The target was the starvation-inducible DNA-binding protein.

Target sequence: MTQTAAALTTDAKTAIADALNQSVAETAVTTMLAQNFHWNVKGMGFGPLHDLFQKIYEDHFIGQDDLAERVRALDVHAEGTLAGMLKRSKVSEHDGHATDKEMIRIMMEAQQTLASTLAGAGELAAEHGDTLTEDLCISRGTTHEKFAWFLRAHLAG

Starting binder sequence: GRRRRSSRSRKEEEKERARERFKARFFDKLIADLPDEVDGDDEELLAFIKAMKEAVKRGDFEEAMRLFREFDKKWEERLKRKKR

Predicted starting complex, target first:
């Protein structure tokens, strides 16, 4: 039987949207983290890392909007305040006083946190047959795993 | 004694299968999005890709992730050699 998002129960919509709102919050915090590191990175890896942090925050700004729009499509309020997003997020802020290797580790861990959050949201969506949310979580989650992969490669080398 | 499955136990198994299908789709996408130059003529990297696909097929997603991490390490070593 084929079911649309409109056929989801209110409890399912609420649970899925809550997981997505956590993803929105973590994406927003990680966006600013990447931008902070873009401004402040120094050292031997400056050029490539400067470019990579920019690619990350540009991607994440768009990804944040895609996730929040899905929350609204499920008829749930999207969390849009900085204080609220910081409260939800498992990604912590950082002040940017760090070596290039520390920045790589911090950002890699943020990407892995986002991938884990999105995998959880996607698994929950799958349990309820919410295929549009599943597709979004796969797209965003694999993007974060690839950023973590790329960051880890910089650390090894 | 025999163990009988309840309707709740069956629902939990269905949820687990849905989660496993999601994870398989996730890894299939991740593997499919690898750069084309990785798919060229490097037989060692291709063997990693095949091993990742096989792990996904049998539902061993922890092994799939371990192989993905080893793959990116080997791939980065290749990129460093090509830059010279």
């Amino acid at each position: 039987m084929t079911q649309t998002a409109a056929a989801l129960t209110t409890d399912a919509k609420t649970a899925i949207a809550d997981a997505l709102n956590q993803s929105v919050a973590e994406t927003a915090v990680t966006t600013m983290l990447a931008q902070n590191f873009h401004w402040n990175v120094k050292g031997m890896g400056f050029g490539p890392l400067h470019d990579l942090f920019q690619k990350i925050y540009e991607d994440h700004f768009i990804g944040q909007d895609d996730l929040a729009e899905r929350v609204r499509a499920l008829d749930v309020h999207a969390e849009g305040t900085l204080a609220g997003m910081l409260k939800r997020s498992k990604v912590s802020e950082h002040d940017g006083h760090a070596t290039d290797k520390e920045m790589i580790r911090i950002m890699m861990e943020a990407q892995q946190t986002l991938a884990s959050t999105l995998a959880g949201a996607g698994e929950l969506a799958a349990e309820h047959g919410d295929t549009l949310t599943e597709d979004l979580c796969i797209s965003r989650g694999t993007t974060h795993e690839k950023f973590a992969w790329f960051l880890r490669a910089h650390l090894a080398g | 004694g025999r163990r009988r499955r309840s309707s709740r136990s069956r629902k939990e198994e269905e949820k687990e299968r849905a989660r496993e299908r999601f994870k398989a789709r996730f890894f299939d996408k991740l593997i499919a999005d690898l750069p084309d130059e990785v798919d060229g003529d490097d037989e060692e990297l291709l063997a990693f890709i095949k091993a990742m696909k096989e792990a996904v097929k049998r539902g061993d997603f922890e092994e799939a992730m371990r192989l993905f991490r080893e793959f990116d390490k080997k791939w980065e070593e290749r990129l460093k050699r090509k830059k010279r």

All structures and effects on binding described here came from computed models of the complex, and none was measured.

The first variant, F22->R/K23->R, was predicted to destabilize the complex severely relative to the starting design. F22, on the binder's first helix, had rested against target A119, G122, E123, E134, C137 and I138, with the neighboring K23 beside target E123. With both arginines in place, no reliable binding pose emerged. Although this patch includes acidic residues, much of it is small or nonpolar, so it may suit a flat aromatic ring better than a flexible, charged side chain. The paired result could not separate the two mutations.

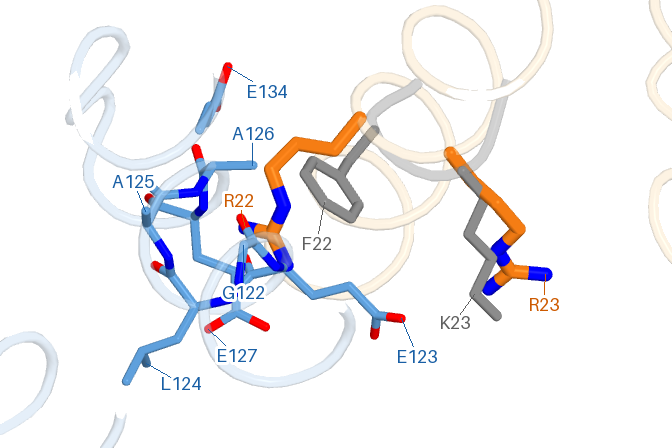
F22->R/K23->R laid onto the earlier pose near target G122, E123, A126, E127 and E134, with old side chains gray, new ones orange and target residues blue. Throughout, dashed lines are the polar contacts of just the one model drawn; a bond that most other predictions lack is treated as absent in the text.

Computed binding also fell steeply with F22->M/E70->M, and the binder's placement again became uncertain. E70, on the binder's third helix, had made no consistent contact with the target, which made position 22 the likelier cause. Methionine is hydrophobic, but it lacks the broad, rigid face of phenylalanine.

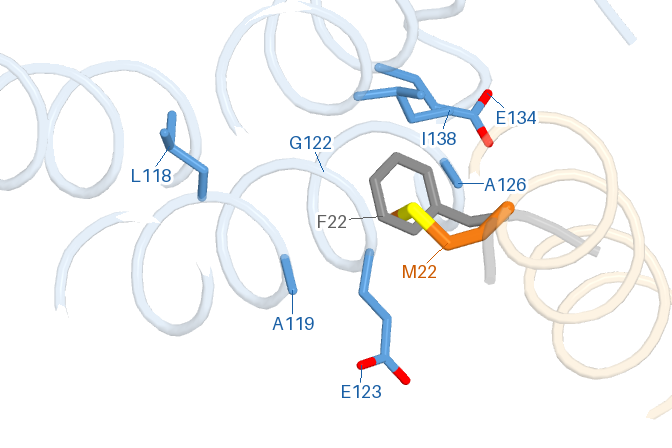
F22->M among target A119, G122, E123, A126, E134 and I138.

F22->T, on its own, was predicted to destabilize the complex greatly. The model could no longer settle on a pose, and this time the loss belonged to a single mutation. A short, branched threonine probably could not span the surface from target A119 to I138 as the ring had.

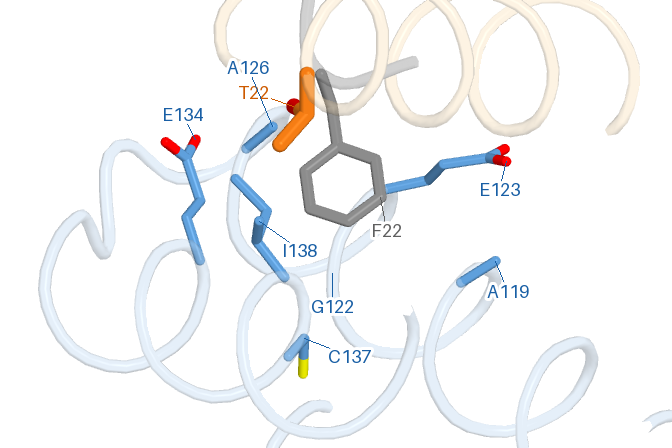
F22->T laid onto the earlier pose near target A119, G122, E123, C137 and I138.

With W75->Q, computed binding went up, and this variant became the best design so far. Both the old and the new side chain, on the binder's third helix, lay against target W149. Elsewhere, binder R69 formed a salt bridge with target E145, while binder E76 and K80 reached target A156. Removing a bulky indole may have let this helix settle more closely along the target.

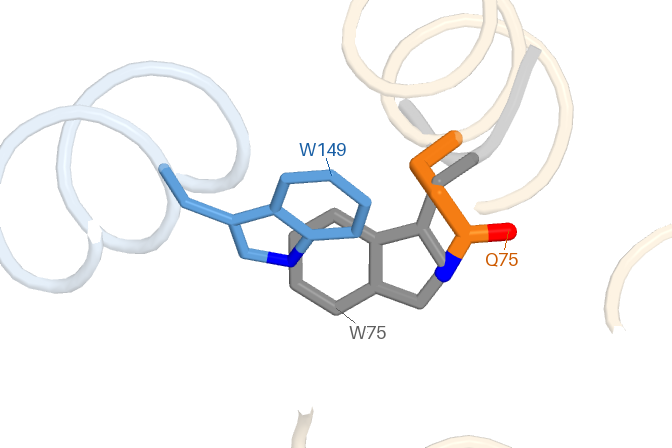
W75->Q beside target W149, with the old binder laid onto the new pose.

Adding K29->Q/F71->N to that design sent computed binding sharply down and left no dependable pose. Binder K29 had lain across target I138 and T142, and binder F71 against target W149. Glutamine removed a charge and shortened the first side chain, while asparagine put a small polar group where a nonpolar ring had been. Either change, or both, could have been responsible.

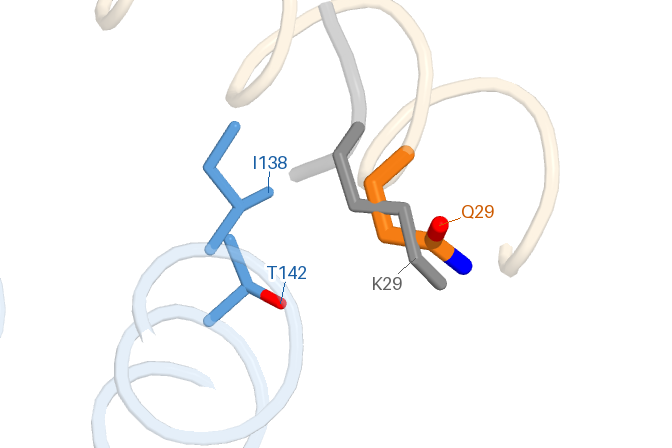
K29->Q laid onto the earlier pose beside target I138 and T142.

F48->Q was predicted to destabilize the complex. F48, on the binder's second helix, had only grazed target W149, and glutamine made no lasting contact. The wider effects were more telling: the binder lost the R69 salt bridge to target E145, the packing of D72 against target R152 and that of Q75 against target W149. Binder K83 also came near the similarly charged target R105. F48 may therefore have helped to position the third helix from behind.

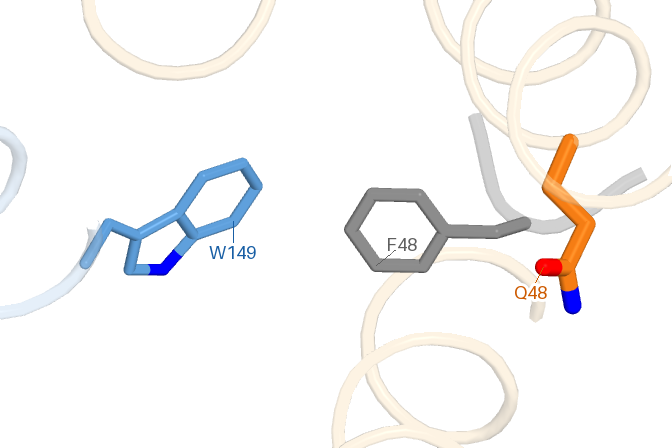
F48->Q near target W149.

P35->M/F71->L raised computed binding, and both mutations were carried into the new best design so far. Binder P35 had just brushed target W149, whereas methionine had no regular contact with the target. Leucine at binder position 71 kept a nonpolar contact with W149, showing that an aromatic ring was not required there. These contacts did not explain the gain, and neither mutation could be credited alone.

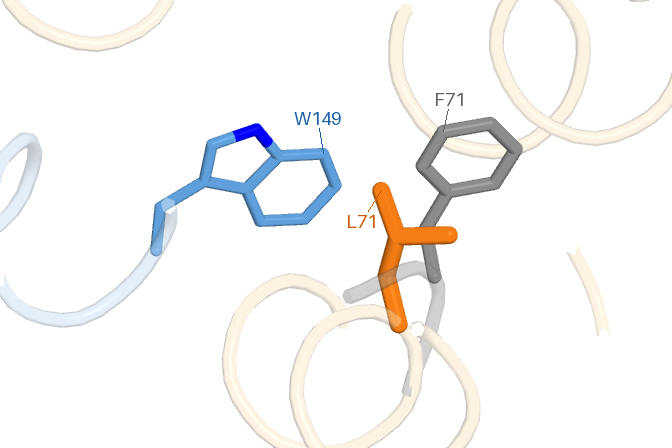
F71->L beside target W149.

Computed binding went down with K15->Q/L45->K. Glutamine at binder position 15 still touched target E127, as lysine had, though without a complementary charge. On the binder's second helix, L45 had leaned on target W149, and lysine gave up that contact. The loss of nonpolar packing against the tryptophan was a plausible cause, although the two mutations were not tested apart.

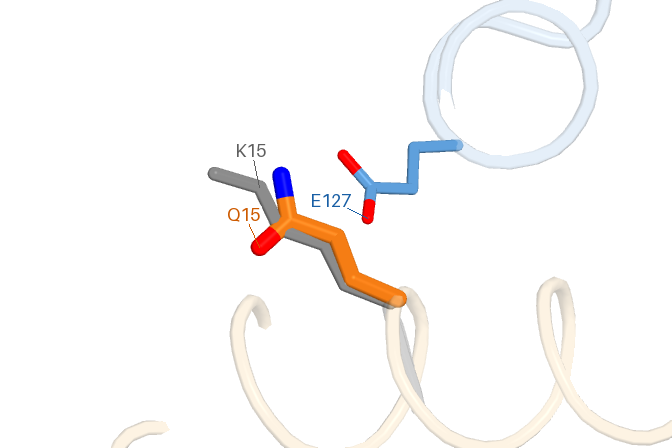
K15->Q beside target E127.

D72->N left computed binding essentially unchanged and was not kept. Binder D72 had formed a salt bridge with target R152; asparagine replaced it with a hydrogen bond and still lay against target W149 and R152. Other contacts were traded, as binder V38 reached target W149 and binder R69 lost its salt bridge to target E145. A neutral hydrogen-bonding partner appeared to be enough for the arginine.

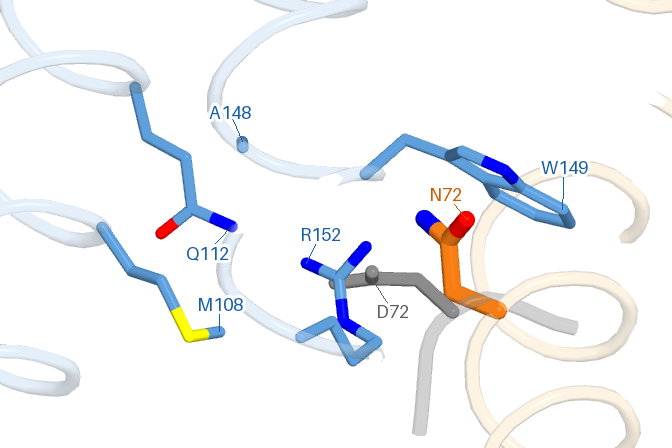
D72->N near target Q112, A148, W149 and R152.

D72->E/L79->F was predicted neither to stabilize nor to destabilize the complex appreciably, so the best design so far stood. The longer glutamate preserved the salt bridge to target R152 but approached the negative charge of target E145. At binder position 79, leucine had touched target A153 and A156, while phenylalanine touched only A153. The added bulk brought no evident benefit.

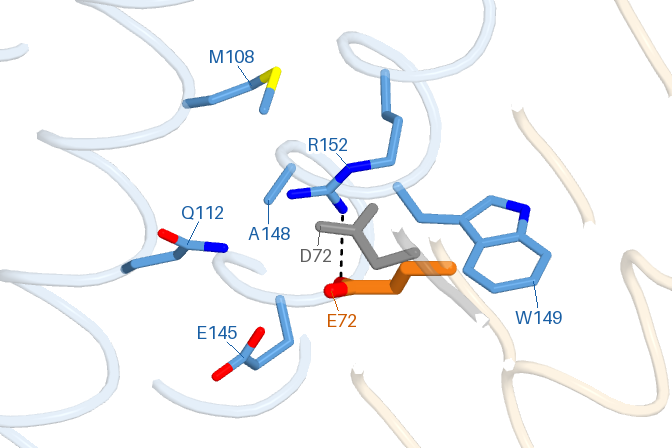
D72->E near target E145, A148, W149 and R152.

A large drop in computed binding followed F26->I. One turn beyond F22 on the binder's first helix, F26 had covered target G141, T142 and E145; with isoleucine, no trustworthy pose was found. Glycine leaves an exposed stretch of helix on which a flat ring can lie, and a shorter, branched side chain probably fitted it poorly despite being hydrophobic.

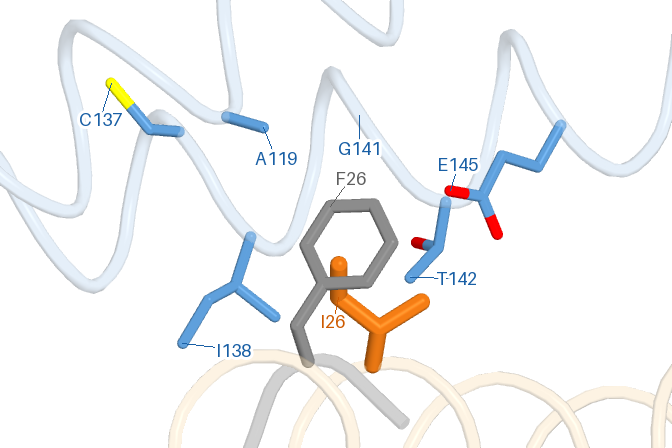
F26->I near target A119, I138, G141, T142 and E145.

F22->S/L71->I was predicted to destabilize the complex heavily. Binder I71 still met target W149, but serine held none of the contacts of F22, and the binder shifted. Its K15, A18 and R19 lost their packing against target E127, A126 and E123, respectively, while its R19 and K23 formed salt bridges with target D135. Those new charge pairs evidently did not compensate. Together with the earlier replacements, this suggested that F22 anchored the first helix.

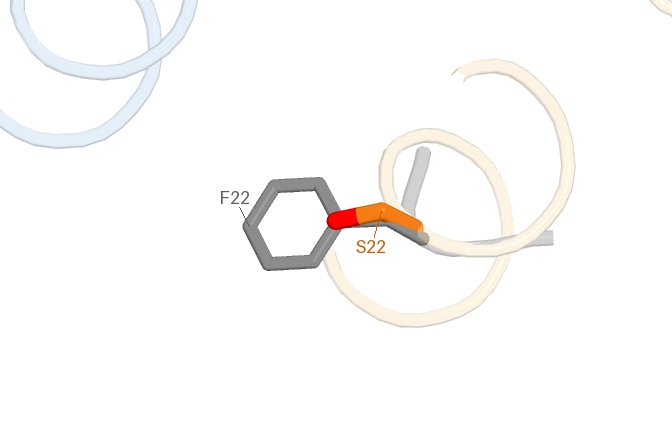
F22->S with the old binder laid onto the new pose, where no target residue was close enough to be drawn.

Q75->D made little difference to computed binding and was set aside. Glutamine had rested on target W149, which the shorter aspartate scarcely reached. This tolerance fitted the idea that the earlier gain at binder position 75 came more from removing tryptophan than from a particular glutamine contact.

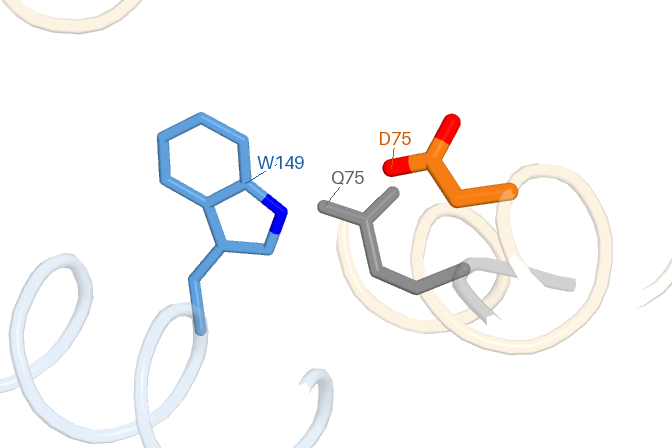
Q75->D near target W149, with the old binder laid onto the new pose.

E37->L/F68->K was predicted to stabilize the complex and became the best design so far. At the end of the binder's first helix, E37 had touched target F150; leucine met both W149 and F150, giving these rings a nonpolar partner. On the third helix, F68 had lain against target E145 and W149, whereas lysine formed a salt bridge with E145, albeit near the positive target R152. The binder's aromatic anchors also adjusted: F22 exchanged target C137 for A126, and F26 exchanged target E145 for A119 and I138. Both mutations made chemical sense, but their shares of the gain remained unknown.

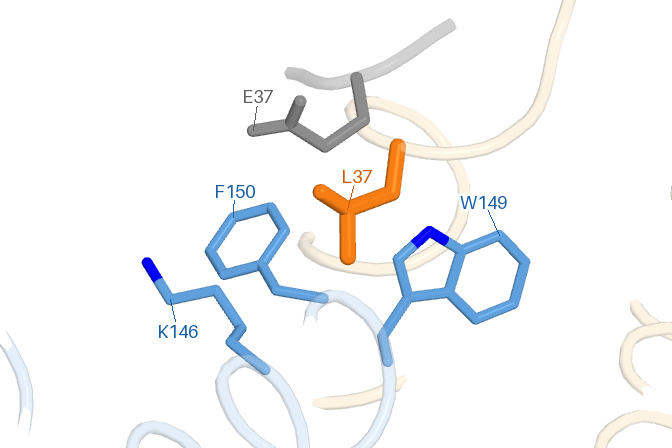
E37->L beside target K146, W149 and F150.

Computed binding held about level with R10->P/D72->N, which was not carried forward. Binder position 10 had no persistent target contact as either residue. N72 again replaced the salt bridge to target R152 with a hydrogen bond, and it also removed a negative charge near target E145. Binder K68 no longer sat close to R152, but binder E76 lost its packing there. These gains and losses may have canceled out.

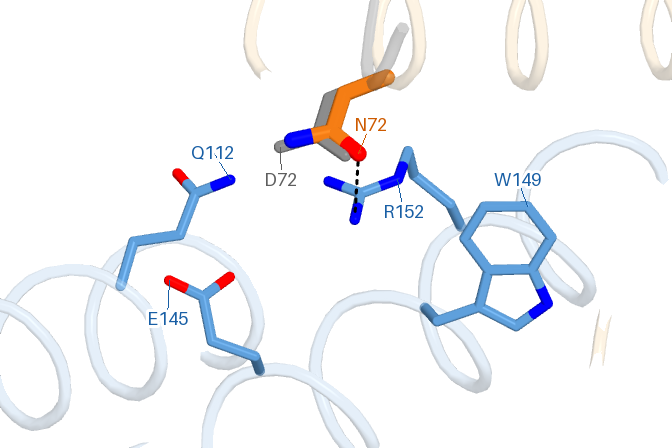
D72->N near target Q112, E145, W149 and R152.

R25->Y lowered computed binding. From the binder's first helix, R25 had formed salt bridges with target E134 and D135 while lying against I138. Tyrosine lost the charge pairing and made only glancing contact with I138. This acidic site seemed to call for a long, positive side chain.

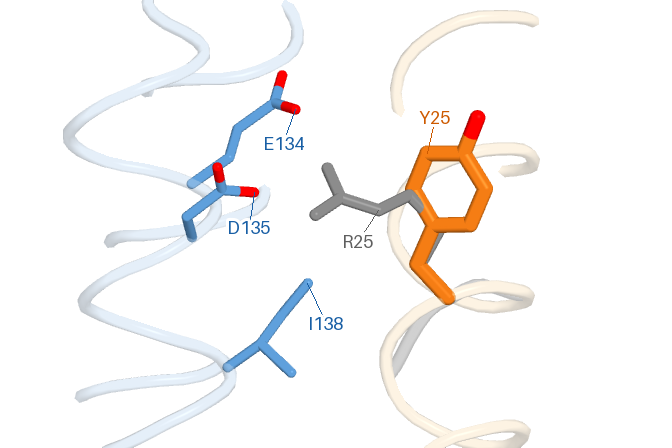
R25->Y near target E134, D135 and I138.

K15->A/L71->F was predicted to leave the stability of the complex about the same and was not adopted. Binder A15 still touched target E127, suggesting that the lysine's charge mattered little and pointing to L45->K as the likelier cause of the earlier decline. The restored F71 only skimmed target W149, and binder L34 and L79 lost their contacts with target W149 and A156, respectively. The level result gave no clear evidence that leucine at position 71 had driven the earlier gain by itself.

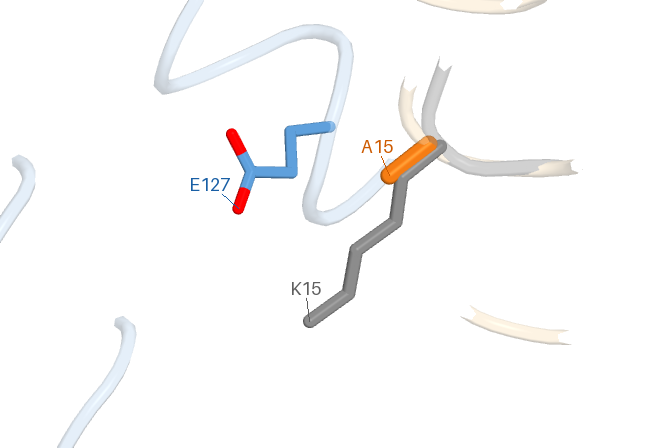
K15->A beside target E127.

The best design overall carried P35->M/E37->L/F68->K/F71->L/W75->Q. It had a confidently modelled interface, and its computed binding was far above that of the starting design.

Final binder sequence: GRRRRSSRSRKEEEKERARERFKARFFDKLIADLMDLVDGDDEELLAFIKAMKEAVKRGDFEEAMRLKRELDKKQEERLKRKKR

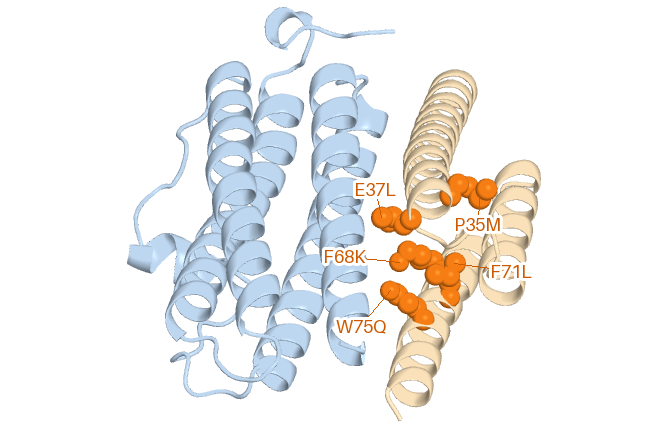
The whole final complex, with the target pale blue, the binder pale orange and the side chains that differ from the start shown as orange spheres.

Above all, the predictions favored phenylalanine at binder positions 22 and 26, lying over target G122 and G141 and the neighboring A119 and I138. Every variant that replaced either ring fared far worse, even with a hydrophobic substitute. They also favored R25 against target E134 and D135, where tyrosine was a poorer partner. The final model included further salt bridges from binder R19, K68 and E76 to target E127, E145 and R105, respectively, though none was tested in isolation.

Around target W149 and F150, the favored design placed moderately sized nonpolar side chains: binder L34, L37, V38 and L71. Position 75 did better with a smaller polar residue than with tryptophan, and in the final model Q75 hydrogen-bonded to target R152 and the backbone of W149. Position 72 accepted an acid or an amide facing R152. The predictions argued against making the supporting F48 polar and, less certainly because the mutations came in pairs, against a charge at position 45 or polar amides at positions 29 and 71.